Our target was the gamma-butyrobetaine hydroxylase-like N-terminal domain-containing protein from Hyphomicrobiales.

Its sequence: MTPLQLKLKPERRTLAITWEGGDISLLPASELRRRSRAAQAVRASLDGRETDFDDVMVTGIEPIGSYAVRLVFSDGHDRGIYPWQYLREIADSLA

The starting antibody Fv, numbered sequentially along each chain: VH: QVQLQQSGPRLVRPSQTLSLTCAISGDSVSSSSSAWSWIRQSPSRGLEWLGRTSYRSRWKDDYAVSVKSRITVNPDTSRNQFTLQLNSVTPEDTALYYCARGGDKSSSGEFYFGYWGQGTLVTVSS VL: QSALTQPASVSGSPGQSITISCTGTSSVAGYLPFLSWYQQHPDKAPKVLLYEVSKRASGVSSRFSGSKSGNTASLTISGLQAEDQADYHCSSLADDYTLVFGGGTKLTVL

Every structure and outcome here came from computer modelling, so take them as plausible predictions that no experiment has checked.

## Trial 1

We began with two light-chain replacements, G30M and Y97W. G30 only grazed target P83, while Y97 hydrogen-bonded to target R70 and rested against R79 and I81. Predicted affinity stayed about level, and the starting design remained the current lead. The methionine reached target R37, P83, Q85 and Y86, and the tryptophan kept tyrosine's neighbours. Losses elsewhere, including the salt bridge from heavy-chain E110 to target R70, may have cancelled any gain.

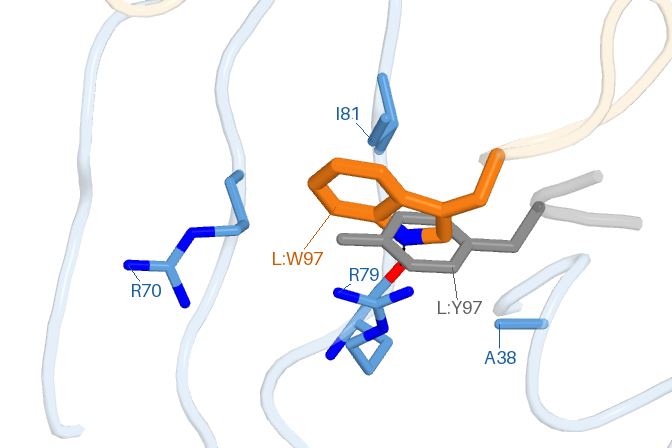
Light-chain Y97W, with the old side chain gray, the new one orange, and target A38, R70, R79 and I81 blue. Each close-up shows one of several predicted models, with close polar atoms joined by dashes; a bond that most other predictions lack is treated as absent in the text.

## Trial 2

Light-chain L93N replaced a leucine lying against target I81. This was expected to hurt badly. The model could no longer place the antibody reliably, probably because a polar amide made a poor partner for the oily isoleucine.

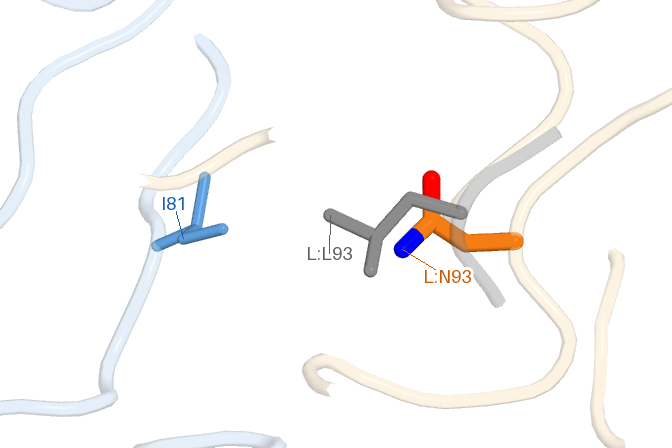
Light-chain L93N beside target I81.

## Trial 3

Next came heavy-chain E110I and light-chain E52W. The first glutamate formed a salt bridge with target R70; the second touched and hydrogen-bonded to target Y67. Predicted affinity decreased sharply, and no dependable pose emerged. Losing either polar contact, or crowding in a tryptophan, could have been responsible.

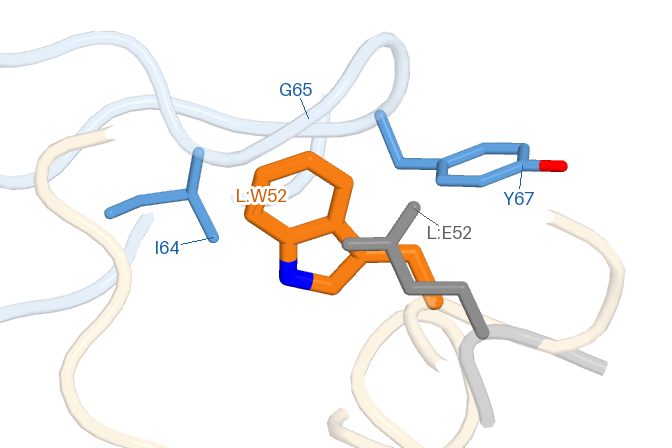
Light-chain E52W near target I64, G65 and Y67.

## Trial 4

Heavy-chain K60Y replaced a lysine salt-bridged to target D78, and light-chain E52Y again changed the partner of target Y67. The pair was expected to hurt severely. With the binding geometry uncertain, the contacts could not tell us which tyrosine mattered.

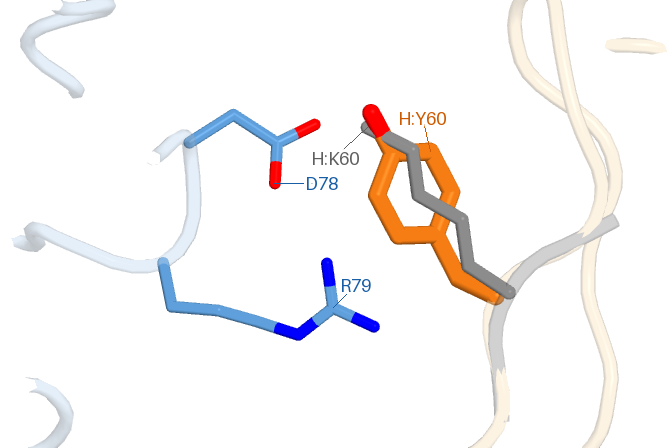
Heavy-chain K60Y, laid onto the earlier design's pose, near target D78 and R79.

## Trial 5

What about light-chain Y97R alone, at the tyrosine nestled among target R70, R79 and I81? Predicted affinity decreased steeply, leaving no trustworthy pose. A positive charge between two target arginines was probably repelled, whereas the earlier tryptophan had preserved a neutral aromatic surface.

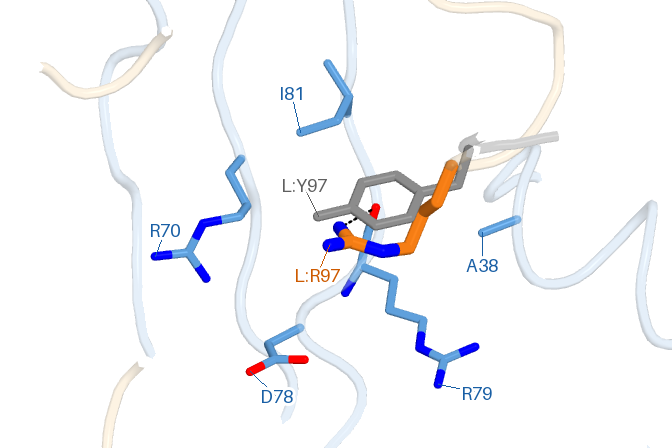
Light-chain Y97R among target R70, D78, R79 and I81.

## Trial 6

Light-chain P33D changed a CDR-L1 proline resting on target Y67. It was expected to help, and this design became the current lead. The aspartate still touched Y67, while elsewhere heavy-chain R58 gained a salt bridge to target D78. That bridge had also appeared in the first trial without a net benefit, so the contacts explained little. Perhaps removing the rigid proline let the loop settle.

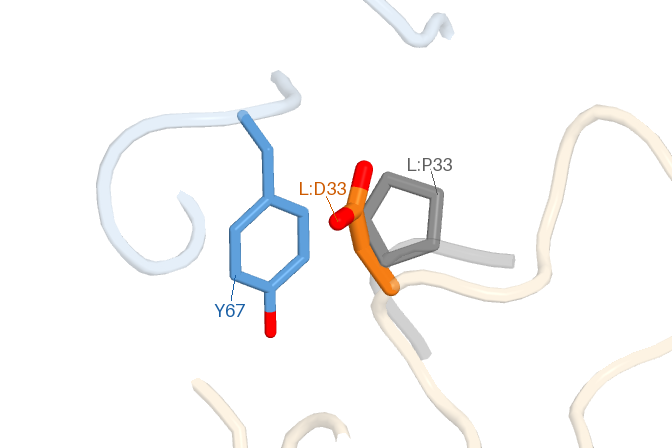
Light-chain P33D beside target Y67.

## Trial 7

Heavy-chain E110Q neutralized the partner of target R70, and light-chain G30F enlarged the glycine that grazed target P83. Predicted affinity decreased. The phenylalanine reached target R37, P83 and Y86, but the glutamine lost the salt bridge, and light-chain L93 left target I81. New packing apparently could not repay the loss of established contacts.

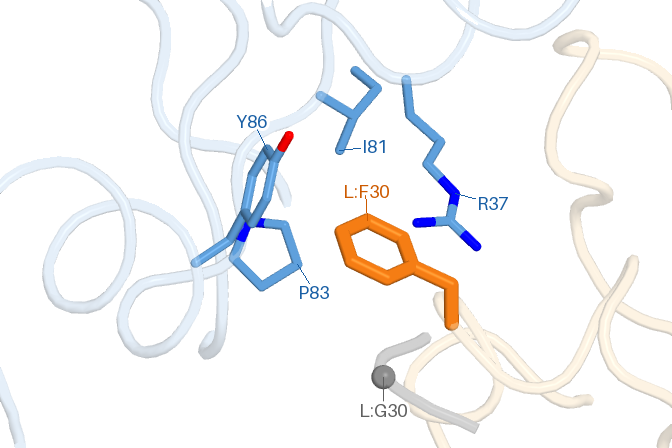
Light-chain G30F near target R37, I81, P83 and Y86.

## Trial 8

Heavy-chain S108Y arrived with light-chain Y31F. The serine had skimmed target I64 and Y67; the tyrosine had lain against target I81 and P83, hydrogen-bonding to the I81 backbone. Together they were expected to hurt greatly. The model found no convincing pose, so added bulk in CDR-H3 and the missing hydroxyl both remained suspects.

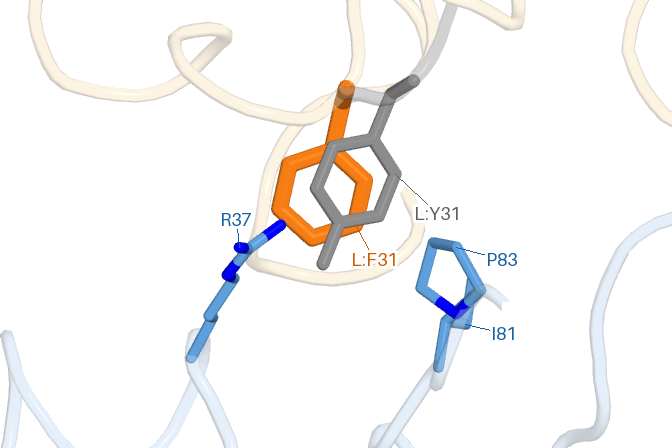
Light-chain Y31F near target R37, I81 and P83.

## Trial 9

Heavy-chain S107K replaced a serine hydrogen-bonded to the backbone of target G65, and light-chain D33A trimmed the aspartate against target Y67. The result was a decrease in predicted affinity. Alanine kept the Y67 contact, but lysine lost the hydrogen bond and only brushed target P63 and I64. A small polar residue may have suited that backbone better, though losing the aspartate could also have mattered.

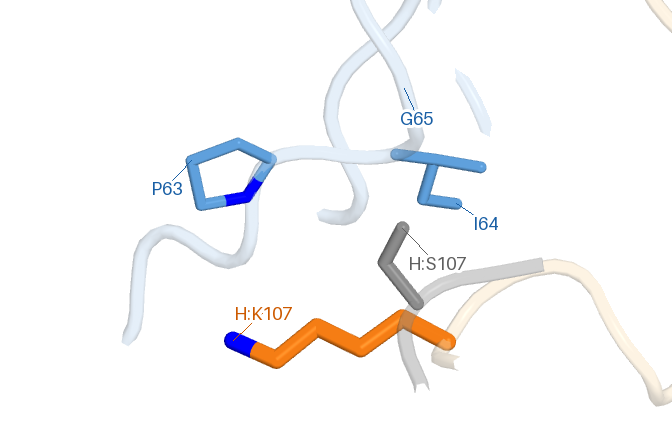
Heavy-chain S107K beside target P63, I64 and G65.

## Trial 10

Two heavy-chain replacements, R58M and E110D, altered the salt-bridge partners of target D78 and R70, respectively. Predicted affinity decreased drastically, and the pose became unreliable. Methionine carried no charge, and aspartate may have been too short to reach R70, but we could not separate the effects.

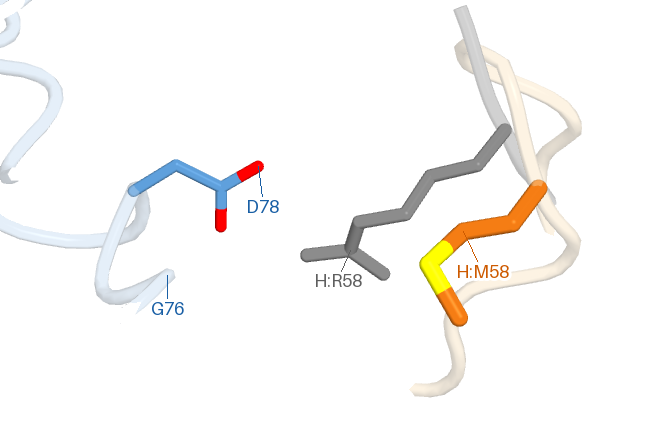
Heavy-chain R58M near target G76 and D78.

## Trial 11

Light-chain D33M and E52Y changed two acidic residues that both touched target Y67, the glutamate also through a hydrogen bond. This combination was expected to hurt badly. Both newcomers still met Y67, and methionine added target P83, but the hydrogen bond was gone. The surroundings of Y67 seemed to prefer acidic partners to extra bulk.

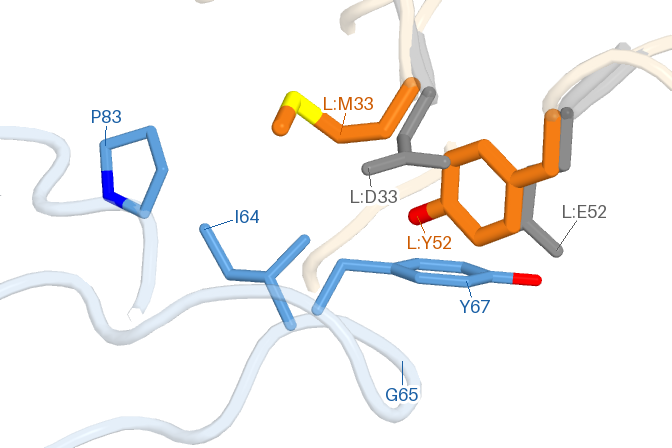
Light-chain E52Y and D33M around target I64, G65, Y67 and P83.

## Trial 12

Then came heavy-chain K60V and S108T. The lysine paired with target D78 but also sat near the positive target R70, and the serine hardly reached target I64 and Y67. Predicted affinity increased, and both replacements joined the current lead. Valine leaned on target R79, threonine met target I64, and light-chain D95 gained a salt bridge to target R37. Closer packing and less repulsion plausibly outweighed the lost bridges to D78, although neither replacement was tested alone.

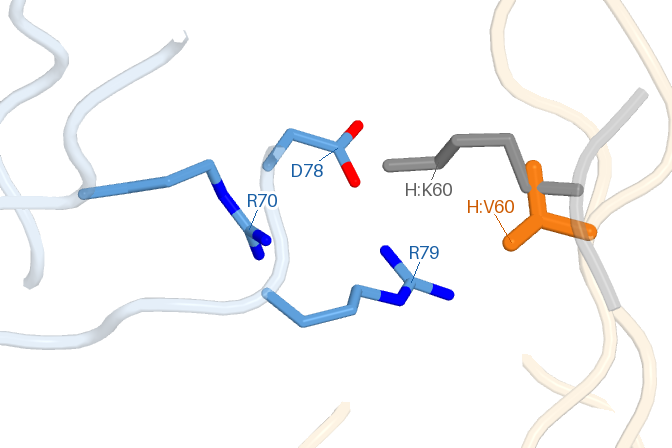
Heavy-chain K60V near target R70, D78 and R79.

## Trial 13

Heavy-chain T108P replaced the threonine on target I64, while light-chain Y97D replaced the ring against target R70, R79 and I81. A large decrease in predicted affinity followed, with no credible pose. You might expect an acid to suit those arginines, but they may have needed the ring's broad surface. Proline could also have distorted CDR-H3.

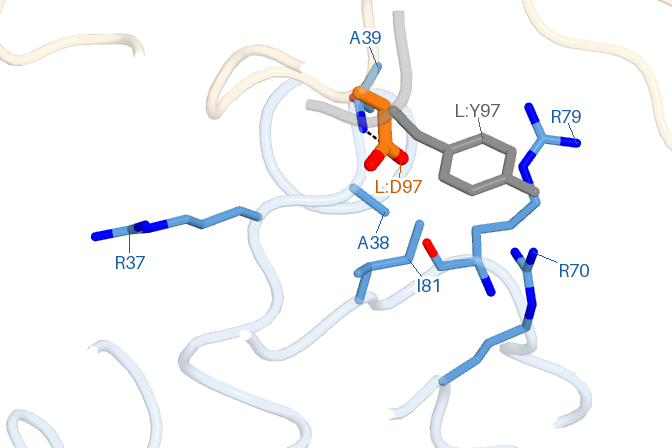
Light-chain Y97D among target R37, A38, R70, R79 and I81.

## Trial 14

Heavy-chain R56K changed the arginine salt-bridged to target E62, and light-chain Y97R revisited the tyrosine hydrogen-bonded to target R70. These were expected to hurt severely. The antibody shifted, the E62 bridge and R70 hydrogen bond disappeared, and both new positive side chains sat near target R79. Repulsion again looked a likely cause.

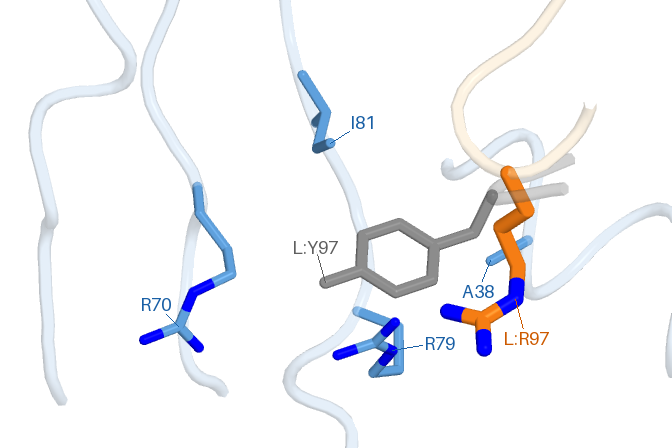
Light-chain Y97R near target A38, R70, R79 and I81.

## Trial 15

Light-chain F34L and D96G came together. The phenylalanine touched target I64, Y67 and I81, whereas the aspartate only skirted target R37 and A38. The pair was expected to help, and both were carried into the current lead. Leucine retained I64 and Y67, and the backbones of the new glycine and light-chain S26 hydrogen-bonded to R37, though light-chain Y31 lost its hydrogen bond to I81. Glycine's flexibility may have let the backbones meet, but the smaller leucine could equally have eased the fit.

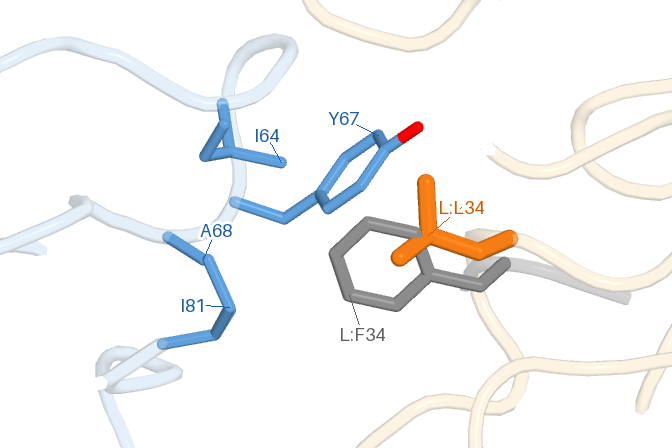
Light-chain F34L among target I64, Y67, A68 and I81.

## Trial 16

Heavy-chain F111L made the same chemical swap in CDR-H3, at a ring resting on target I64. Predicted affinity decreased sharply. Leucine scarcely reached I64, heavy-chain E110 lost its bridge to target R70, and heavy-chain V60 left target R79. The ring probably supported the surrounding interface as well as its own contact.

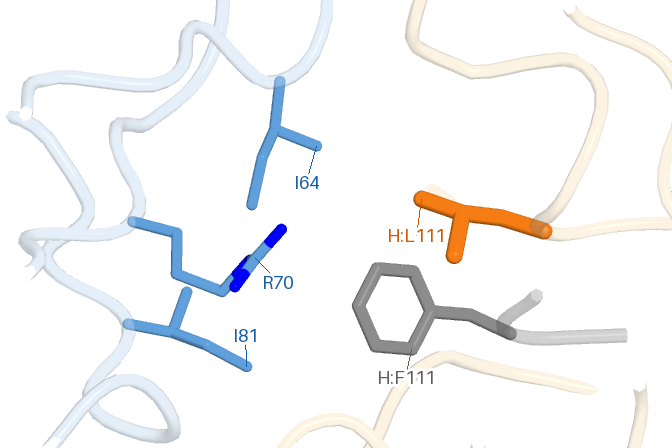
Heavy-chain F111L near target I64, R70 and I81.

## Trial 17

Heavy-chain V60Y replaced the valine against target R79, and light-chain G96Y the glycine hydrogen-bonded to the backbone of target R37. This was expected to hurt. Yet both contacts survived, with the heavy-chain tyrosine adding target D78 and the light-chain one target A39 and Q40. Light-chain D33 did lose a backbone hydrogen bond to target Y67, but the contacts offered no clear explanation.

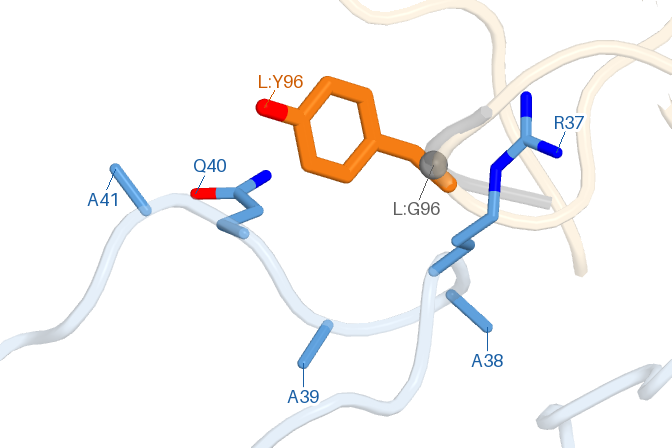
Light-chain G96Y beside target R37, A38, A39, Q40 and A41.

## Trial 18

Light-chain Y31F and D95E altered the tyrosine on target I81 and P83 and the aspartate salt-bridged to target R37. Predicted affinity decreased. Those contacts persisted, but light-chain S26 and D33 lost their backbone hydrogen bonds to target R37 and Y67, respectively. Even conservative replacements may have nudged CDR-L1 out of position.

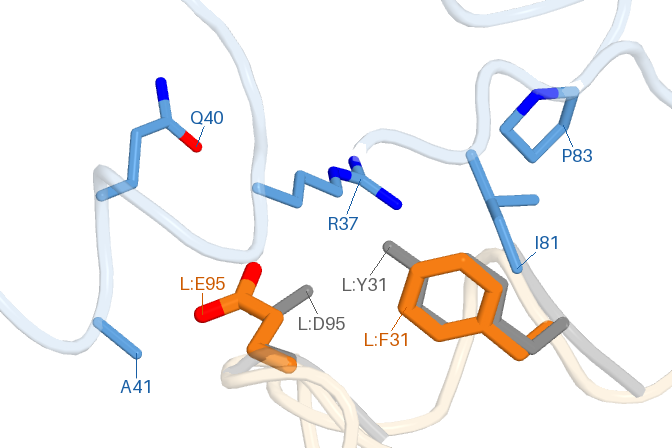
Light-chain Y31F and D95E near target R37, Q40, I81 and P83.

## What the predictions favored

The best design came from trial 15 and carried heavy-chain K60V and S108T with light-chain P33D, F34L and D96G. Its predicted affinity was far above that of the starting antibody, and its interface was modelled with confidence.

Its sequence: VH: QVQLQQSGPRLVRPSQTLSLTCAISGDSVSSSSSAWSWIRQSPSRGLEWLGRTSYRSRWVDDYAVSVKSRITVNPDTSRNQFTLQLNSVTPEDTALYYCARGGDKSSTGEFYFGYWGQGTLVTVSS VL: QSALTQPASVSGSPGQSITISCTGTSSVAGYLDLLSWYQQHPDKAPKVLLYEVSKRASGVSSRFSGSKSGNTASLTISGLQAEDQADYHCSSLADGYTLVFGGGTKLTVL

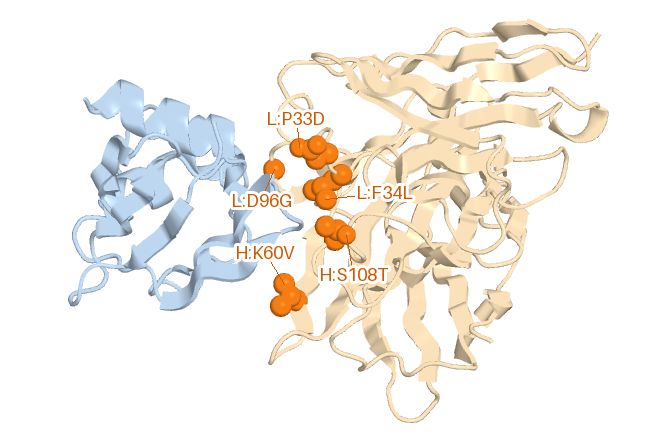
The whole final complex, with the target pale blue, the antibody pale orange, and side chains that differ from the start as orange spheres.

So what did this target want? The predictions favored well-fitted hydrophobic cover for target I64, I81 and P83: aromatic rings at heavy-chain 111 and light-chain 31 and 97, and leucine at light-chain 93. Single replacements made the case most directly for heavy-chain F111 and light-chain L93 and Y97. Around target Y67, the preferred set was light-chain D33, L34 and E52.

They also favored opposite charges nearby, with heavy-chain E110, D62 and R56 facing target R70, R79 and E62, respectively, and light-chain D95 facing target R37. Compact residues completed the fit: valine, serine and threonine at heavy-chain 60, 107 and 108, and glycine at light-chain 96. These preferences rested on paired replacements or on contacts alone.

The things to avoid were a charge at light-chain 97, a polar residue at light-chain 93 and a smaller one at heavy-chain 111. Every design that replaced heavy-chain E110 or put a ring at light-chain 52 also fared worse, though always alongside another change. Above all, the predictions favored preserving the central contacts over adding bulk to reach new ones.